The target was a Crp/Fnr family transcriptional regulator from Alphaproteobacteria, possibly a single domain of it.

Target sequence: MLAQSLAHPRAPAVSRPDGLLNRIGVRMAFAKDEEIYGQGEAANLVYLVATGAVRTSRFLSDGRRPINDFYYPGDIFGLEAESEHTLSAEALSDSLLLVASRSALVAAGGEQALQAMLRDTMVRDLQNTREHLMLLVGKTARQRVSGFLLSLAERSSDPMIELAMGRQDMADYLGLTIETVSRMITDLQNSSLVEFRNCRHFLVCDRRALANIAAG

Starting minibinder sequence: MIELLRELRRVFRELKRAERELRQLRAERENGGDVDPEEIERKQREVVRLFNRKLEIRKEVSSQGDPLIRLRLDGNIFIIFRDGGVFVIPP

This is the structural model for those sequences.
């Protein structure tokens, strides 16, 4: 058991269904803000985040680039139903990815292993997309920010939670202005629900109360 | 190939700059600033042009041969998968 696996609460109890990428994936390092792939490129590669974090975004015809989702260590991304990427992917921070082509995955683990990975990843992506849609159409700014911070806390084993992204990326994901995100964070701090130690680290002071706000 | 990769790096850098400028102009207008709507439209067209050029280059490069191509160019490592992605890895 690797020390990294033992330190991460989601990893120690279960072999990851993506163990194939850990075995055969090419290790590729990306610097913060570096493009991993672009919208419109051929979608033949599968990616696993080993360290760091990734954002995906869609380029719109008016030049805006809303954030679609974030991916953290252990997440698989880059899978498309179509032959081309419908999103661009960029590193949020210095990141290490494990990368393999679909054909390499079939060669190493057989068609059934690839299909299981695709199915599991696509189901998770669909669920995340549905939740994100409901957030954008049905939740207030306060609910959106509260839920986002809570979701990060739920992924973290450390009481001091690290934000992988800045306020602008958070705003683009939540469908808010950076001003509104900042205002909501200040409101939550003034209510003693969260405490930011710096721009990238915070504590959740009252998880139950924060969860009640996020839920409505 | 090499010239396309150099252009790709320049275009990507310019695109990121243009995106920041467009975001800044839009924010200034939303905050009541006196921003010429034509200036926003011109910057928007610049962002779209740069994005399209980036896409063209990445598609052309990624269509290159088999097997995986690994290149060192101007202190960066480019990794190109057949019919896949183009990656730039700084030193």
């Amino acid at each position: 058991m690797l020390a990294q696996s033992l330190a991460h609460p989601r990893a120690p109890a279960v072999s990851r269904p993506d163990g194939l990428l850990n075995r055969i994936g090419v290790r590729m390092a990306f610097a913060k803000d570096e493009e991993i792939y672009g919208q419109g490129e051929a979608a033949n590669l599968v990616y696993l985040v080993a360290t760091g974090a990734v954002r995906t975004s869609r380029f719109l015809s008016d030049g805006r680039r809303p954030i679609n989702d974030f991916y953290y260590p252990g997440d698989i991304f880059g899978l498309e139903a179509e032959s081309e990427h419908t999103l661009s992917a960029e590193a949020l921070s210095d990141s290490l990815l494990l990368v393999a082509s679909r054909s390499a995955l079939v060669a190493a683990g057989g068609e059934q292993a690839l299909q299981a990975m695709l199915r599991d990843t696509m189901v998770r992506d669909l669920q995340n997309t549905r939740e994100h849609l409901m957030l954008l159409v049905g939740k207030t700014a306060r609910q959106r920010v509260s839920g986002f911070l809570l979701s990060l806390a739920e992924r973290s084993s450390d009481p001091m939670i690290e934000l992988a992204m800045g306020r602008q990326d958070m705003a683009d994901y939540l469908g808010l202005t950076i001003e509104t995100v900042s205002r909501m964070i200040t409101d939550l701090q003034n209510s003693s629900l969260v405490e930011f130690r710096n721009c990238r680290h915070f504590l959740v002071c009252d998880r139950r109360a924060l969860a009640n706000i996020a839920a409505g | 190939m090499i010239e396309l990769l150099r252009e790709l790096r320049r275009v990507f850098r310019e695109l990121k700059r243009a995106e920041r400028e467009l975001r800044q102009l839009r924010a200034e207008r939303e905050n009541g600033g006196d921003v010429d709507p034509e200036e926003i439209e011109r910057k928007q067209r610049e962002v779209v042009r740069l994005f399209n050029r980036k896409l063209e280059i990445r598609k052309e490069v990624s269509s290159q041969g088999d097997p995986l191509i690994r290149l060192r160019l101007d202190g960066n490592i480019f990794i190109i998968f057949r019919d896949g992605g183009v990656f730039v890895i700084p030193p």

All structures and binding outcomes described here were predicted by computation, and none came from an experiment.

## Variant 1: Q44->H + F87->V

Q44->H + F87->V was predicted to impair binding relative to the starting design. Binder Q44, in helix 2, had rested against target D62, while F87, in strand 3, had covered a hydrophobic patch of target M28, F30, L45 and Y47. Valine would fill less of that patch, but the variant could not be placed reliably, and the two effects were not separable.

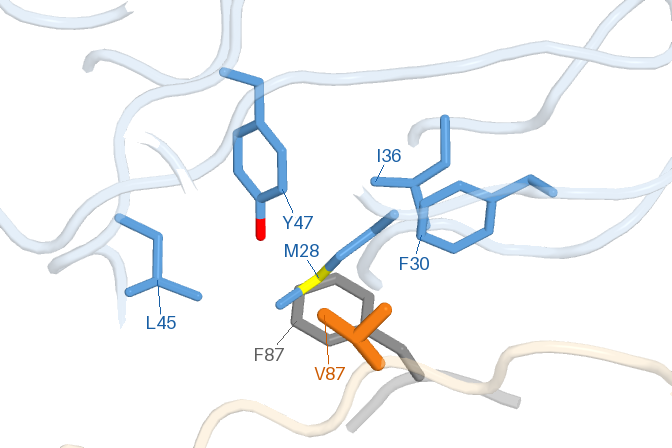
F87->V near target M28, F30, I36, L45 and Y47, with the old side chain gray, the new one orange and target residues blue. Only one of the repeated predictions is pictured each time, with dashes for its possible hydrogen bonds; the description keeps to bonds found in a majority of the models.

## Variant 2: K16->W

With K16->W, predicted affinity fell. The lysine, in binder helix 1, had lain near the like charge of target R55, yet removing that apparent repulsion did not help. The modelled complex was uncertain, so a poor fit of the bulky indole in these charged surroundings was only a possible explanation.

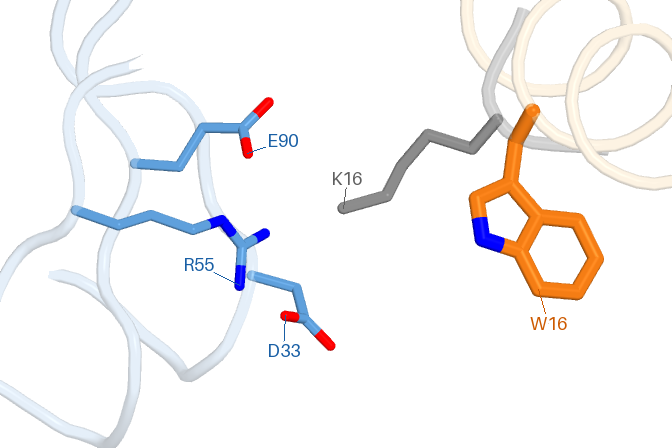
K16->W with target D33, R55 and E90.

## Variant 3: F51->L + K54->Y + F87->M

F51->L + K54->Y + F87->M sent computed binding sharply down. In binder helix 2, F51 had lain against target Q39 and F59, and K54 had formed a salt bridge with target E35. The replacements removed that positive charge and two phenyl rings, including the one over the target's M28 patch. No dependable arrangement emerged to show which loss mattered most.

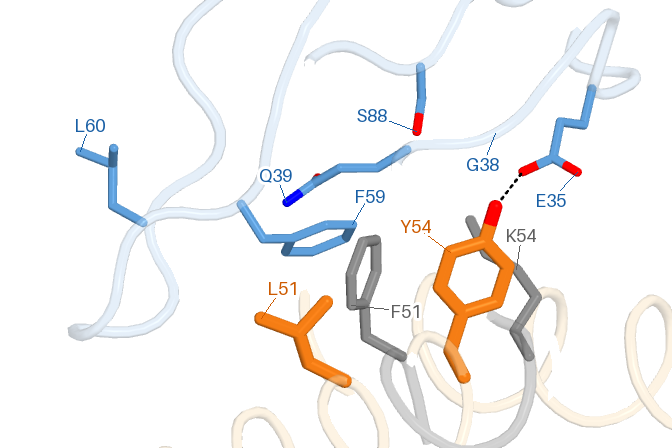
K54->Y and F51->L with target E35, G38, Q39, F59, L60 and S88.

## Variant 4: Q44->H

Q44->H alone was predicted to be deleterious, and the binder's position became uncertain. The flexible glutamine amide may have fitted beside target D62 better than a rigid imidazole. This replacement could therefore have accounted for the decline in variant 1, leaving the cost of F87->V unknown.

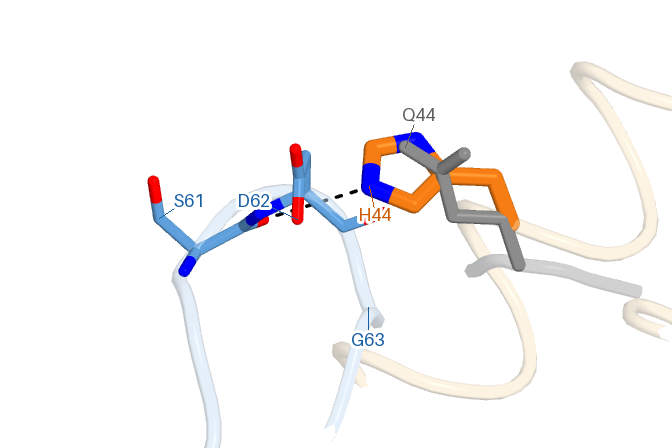
Q44->H with target S61, D62 and G63.

## Variant 5: R70->E + F87->N

Predicted affinity decreased with R70->E + F87->N. Binder R70, in strand 1, had made no consistent contact with the target. Asparagine at 87 offered a polar amide to the hydrophobic patch around target M28, a plausible mismatch, but without a trustworthy model the charge reversal at 70 could not be excluded as a cause.

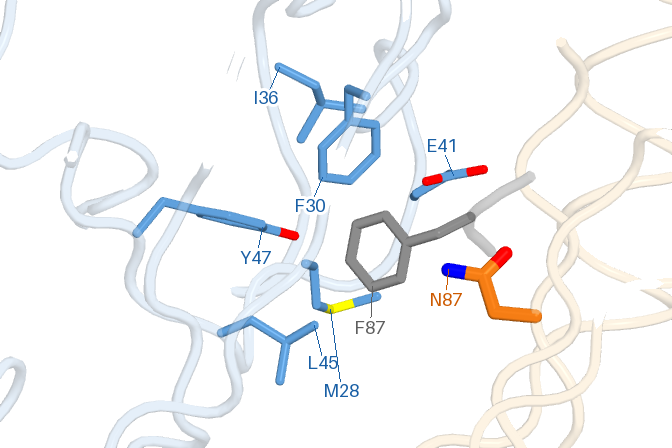
F87->N, laid onto the earlier design's pose, with target M28, F30, I36, E41, L45 and Y47.

## Variant 6: L15->F + E30->R

L15->F + E30->R was predicted to improve binding. Neither original helix 1 residue had engaged the target consistently. Binder F15 now reached target F59, while R30 lay against target T177 and formed a salt bridge with target E179. The neighboring binder N31 also gained a hydrogen bond to E179, and binder R26 no longer sat near the like charge of target R64. Both added aromatic contact and better charge matching may have contributed. The pair was carried forward in the best design so far.

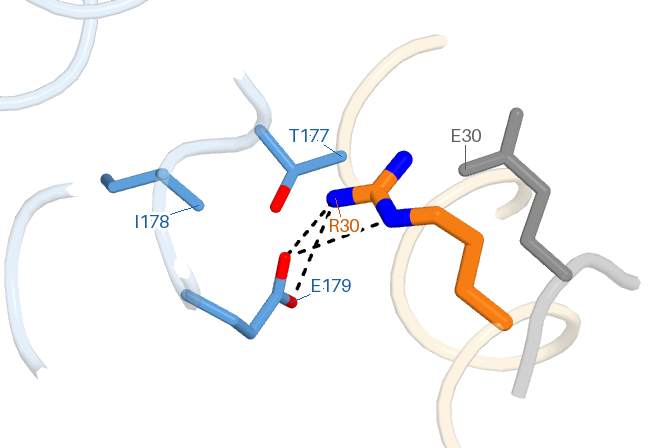
E30->R with target T177, I178 and E179.

## Variant 7: R23->L + V48->A

Computed binding went down steeply with R23->L + V48->A. Binder R23, in helix 1, had touched target Q168 and paired with target D172, and V48, in helix 2, had contacted target F59. Leucine could not keep the salt bridge, and alanine offered less nonpolar surface. Either loss could have mattered, as no reliable complex was obtained.

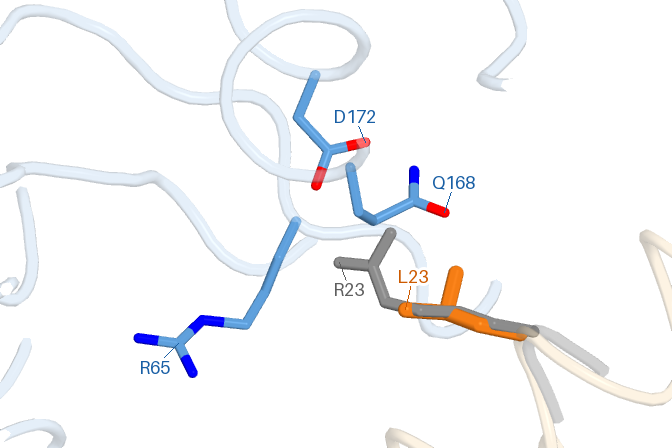
R23->L, laid onto the earlier design's pose, with target R65, Q168 and D172.

## Variant 8: F51->M

F51->M was predicted to be about neutral and was not retained. Methionine kept the contact with target F59 but lost that with Q39. Nearby, binder L55 moved from target G40 to G38, and binder K59 paired with target E84. A sizeable nonpolar side chain thus seemed sufficient at 51, even without a ring.

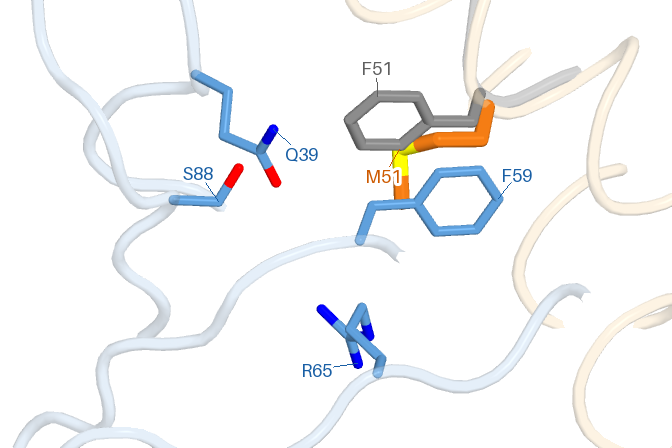
F51->M with target Q39, F59, R65 and S88.

## Variant 9: A27->L + V47->I + K59->R

A27->L + V47->I + K59->R caused a large fall in predicted affinity. Binder A27, in helix 1, had grazed target E179, while V47 and K59, in helix 2, had met target F59 and G40, respectively. All three replacements added bulk and may have crowded the interface, but the model was too uncertain to locate any clash.

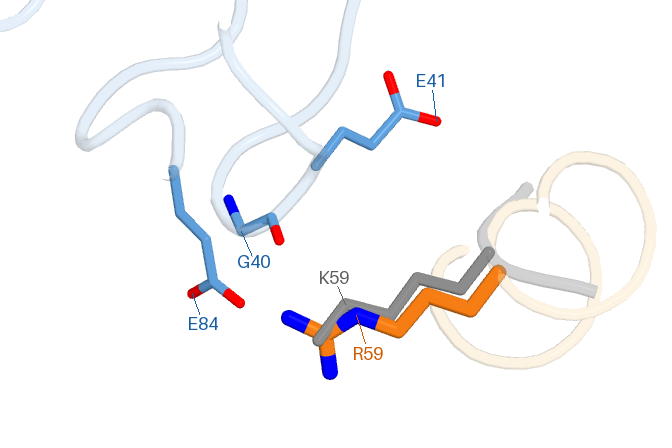
K59->R, laid onto the earlier design's pose, with target G40, E41 and E84.

## Variant 10: R30->E + L55->M

R30->E + L55->M was predicted to impair binding. Restoring glutamate at binder position 30 removed the contacts with target T177 and E179. Binder N31 lost its hydrogen bond, and R26 again lay near target R64. In helix 2, M55 spread across target G38, Q39 and G40, where leucine had met only G40. The decline despite this wider contact suggested that R30 was valuable, although it was not changed alone.

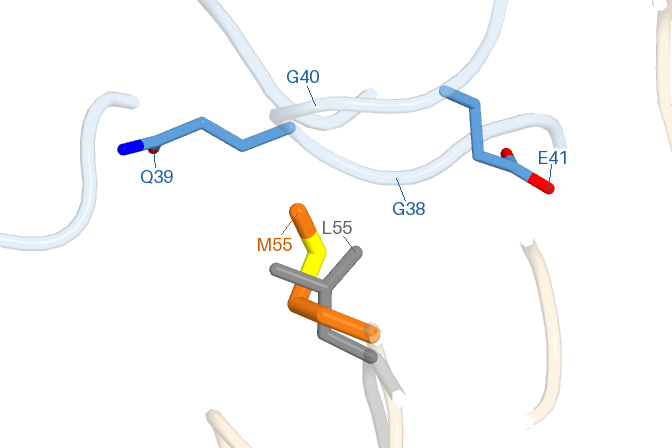
L55->M with target G38, Q39, G40 and E41.

## Variant 11: L73->P

Predicted affinity rose with L73->P. The leucine, in a binder loop, had had no lasting target contact, whereas proline settled against target A31 and the binding pose shifted. In binder strand 1, L68 reached target M28 and R70 gained a hydrogen bond to the backbone of target A29. Binder K59 paired with target E84, while R58 lost its close fit against target E35 but kept the salt bridge. Proline restricts the backbone and may have set the loop so that the adjacent strand could engage. This variant became the best design so far.

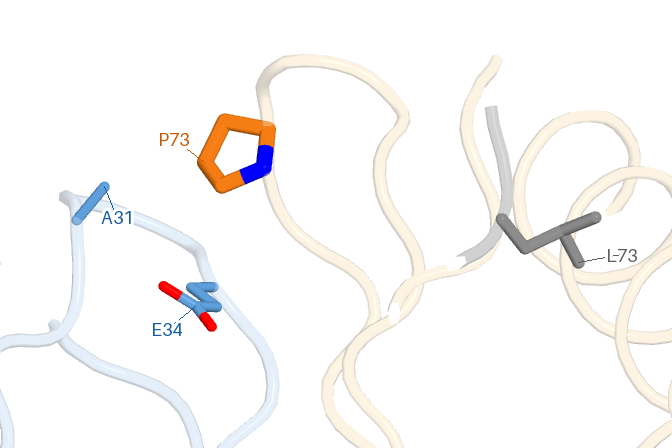
L73->P, with the old binder laid onto the new pose, beside target A31 and E34.

## Variant 12: R70->S

R70->S was predicted to be strongly deleterious. In the shifted pose, binder R70 had lain along target M28 and F30, hydrogen-bonded to the A29 backbone and formed a salt bridge with E34. Serine only brushed E34. New contacts elsewhere, including a salt bridge from binder E19 to target R65, did not compensate. Arginine probably suited this site because it combined a long aliphatic stem with a charged, hydrogen-bonding tip.

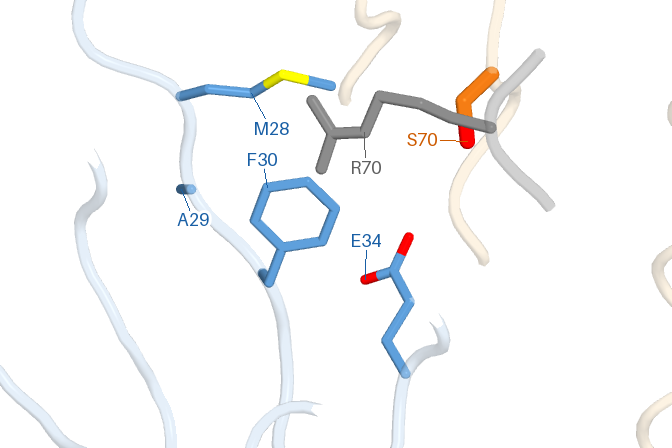
R70->S with target M28, A29, F30 and E34.

## Variant 13: V47->T + R58->H + S62->Q

With V47->T + R58->H + S62->Q, all in binder helix 2, computed binding went up. Threonine, similar in shape to valine, preserved the contact with target F59. H58 stayed against target E41 and hydrogen-bonded to it, replacing arginine's salt bridges to E35 and E41. Q62 lightly touched target G40, A42 and E84, where serine had grazed only A42, and binder L68 lost target M28. These contacts did not readily explain the gain, and no single replacement could be credited. All three entered the best design so far.

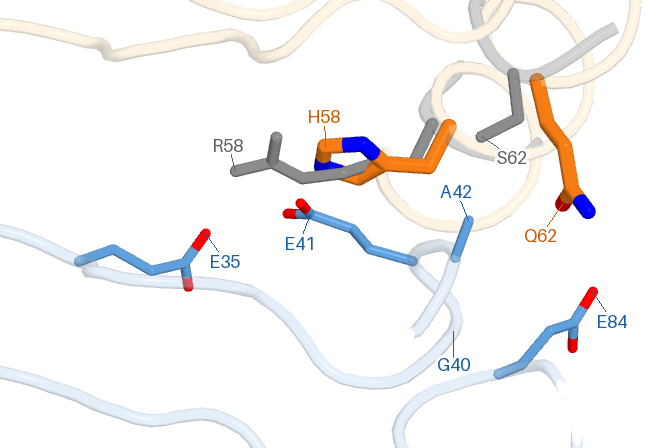
R58->H and S62->Q with target E35, G40, E41, A42 and E84.

## Variant 14: R26->E + L55->K

R26->E + L55->K decreased predicted affinity. Binder R26, in helix 1, had donated a hydrogen bond to the backbone of target D62, which glutamate could not replace, and binder Q44 also lost touch with D62. Lysine at 55 only skimmed target Q39 and G40, where leucine had sat firmly against G40. Either change may have been responsible, and the return of binder L68 to target M28 did not offset them.

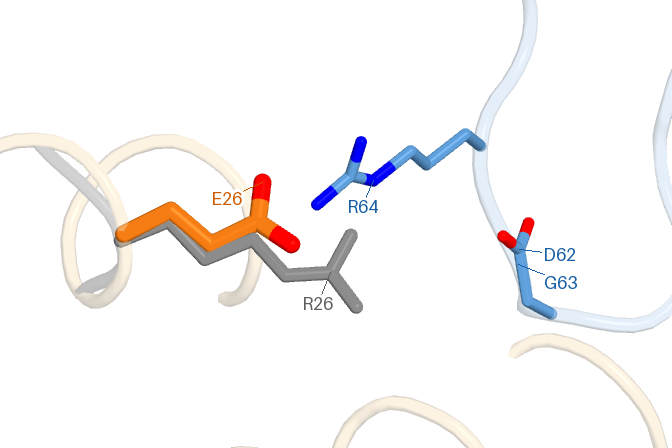
R26->E with target D62, G63 and R64.

## Variant 15: N52->E + R82->P

Computed binding went down with N52->E + R82->P. Binder position 52, in helix 2, stayed clear of the target with either residue. R82, in a binder loop, had made marginal contact with target N44, which proline lost. Binder V48 and L68 meanwhile gained contacts with target S61 and M28, respectively, so the contacts left the decline largely unexplained.

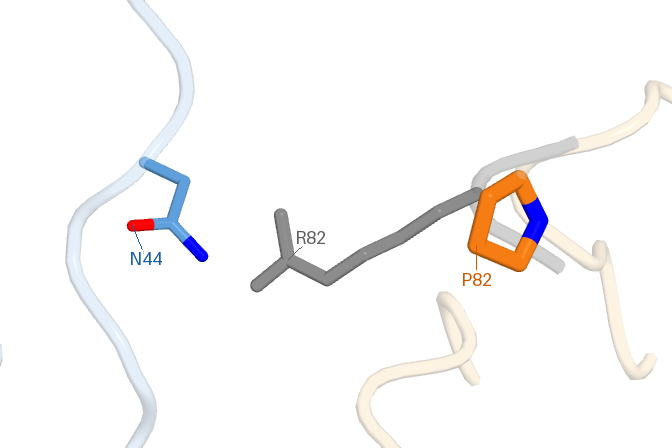
R82->P with target N44.

## Final design and target preferences

Variant 13 was the best design overall, carrying L15->F + E30->R + V47->T + R58->H + S62->Q + L73->P. Its predicted binding was far better than that of the starting design, and its interface was modelled with confidence.

Final sequence: MIELLRELRRVFREFKRAERELRQLRAERRNGGDVDPEEIERKQRETVRLFNRKLEIHKEVQSQGDPLIRLRPDGNIFIIFRDGGVFVIPP

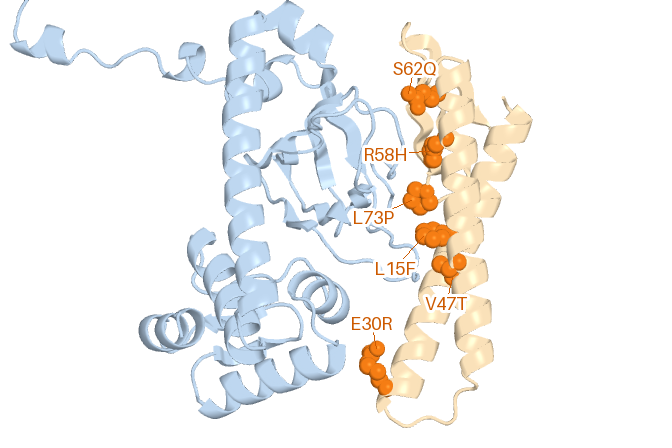
The whole final complex, with the target pale blue, the binder pale orange and side chains that differ from the start as orange spheres.

The predictions favored a mostly nonpolar cluster around target F59, formed by binder F15, T47, V48 and F51, with methionine tolerated at 51. Around it, basic binder residues met acidic target residues: K16 with E90, R23 with D172, R30 with E179, K54 with E35, K59 with E84, and R70 and R72 with E34. Binder R26, N31 and H58 added hydrogen bonds to the target's D62 backbone, E179 and E41, respectively.

Single replacements gave the clearest support for proline at binder position 73 and a long, basic arginine at 70, against the target's M28 to E34 segment. By the end, this region had taken over from binder I79, F81 and F87 in covering target M28 and F30. The predictions disfavored serine at 70, tryptophan at 16 and histidine at 44. With less certainty, because the replacements came in groups, they also argued against removing the positive charge at 23, 26, 30 or 54, shrinking V48, placing lysine at 55, or enlarging positions 27, 47 and 59 together.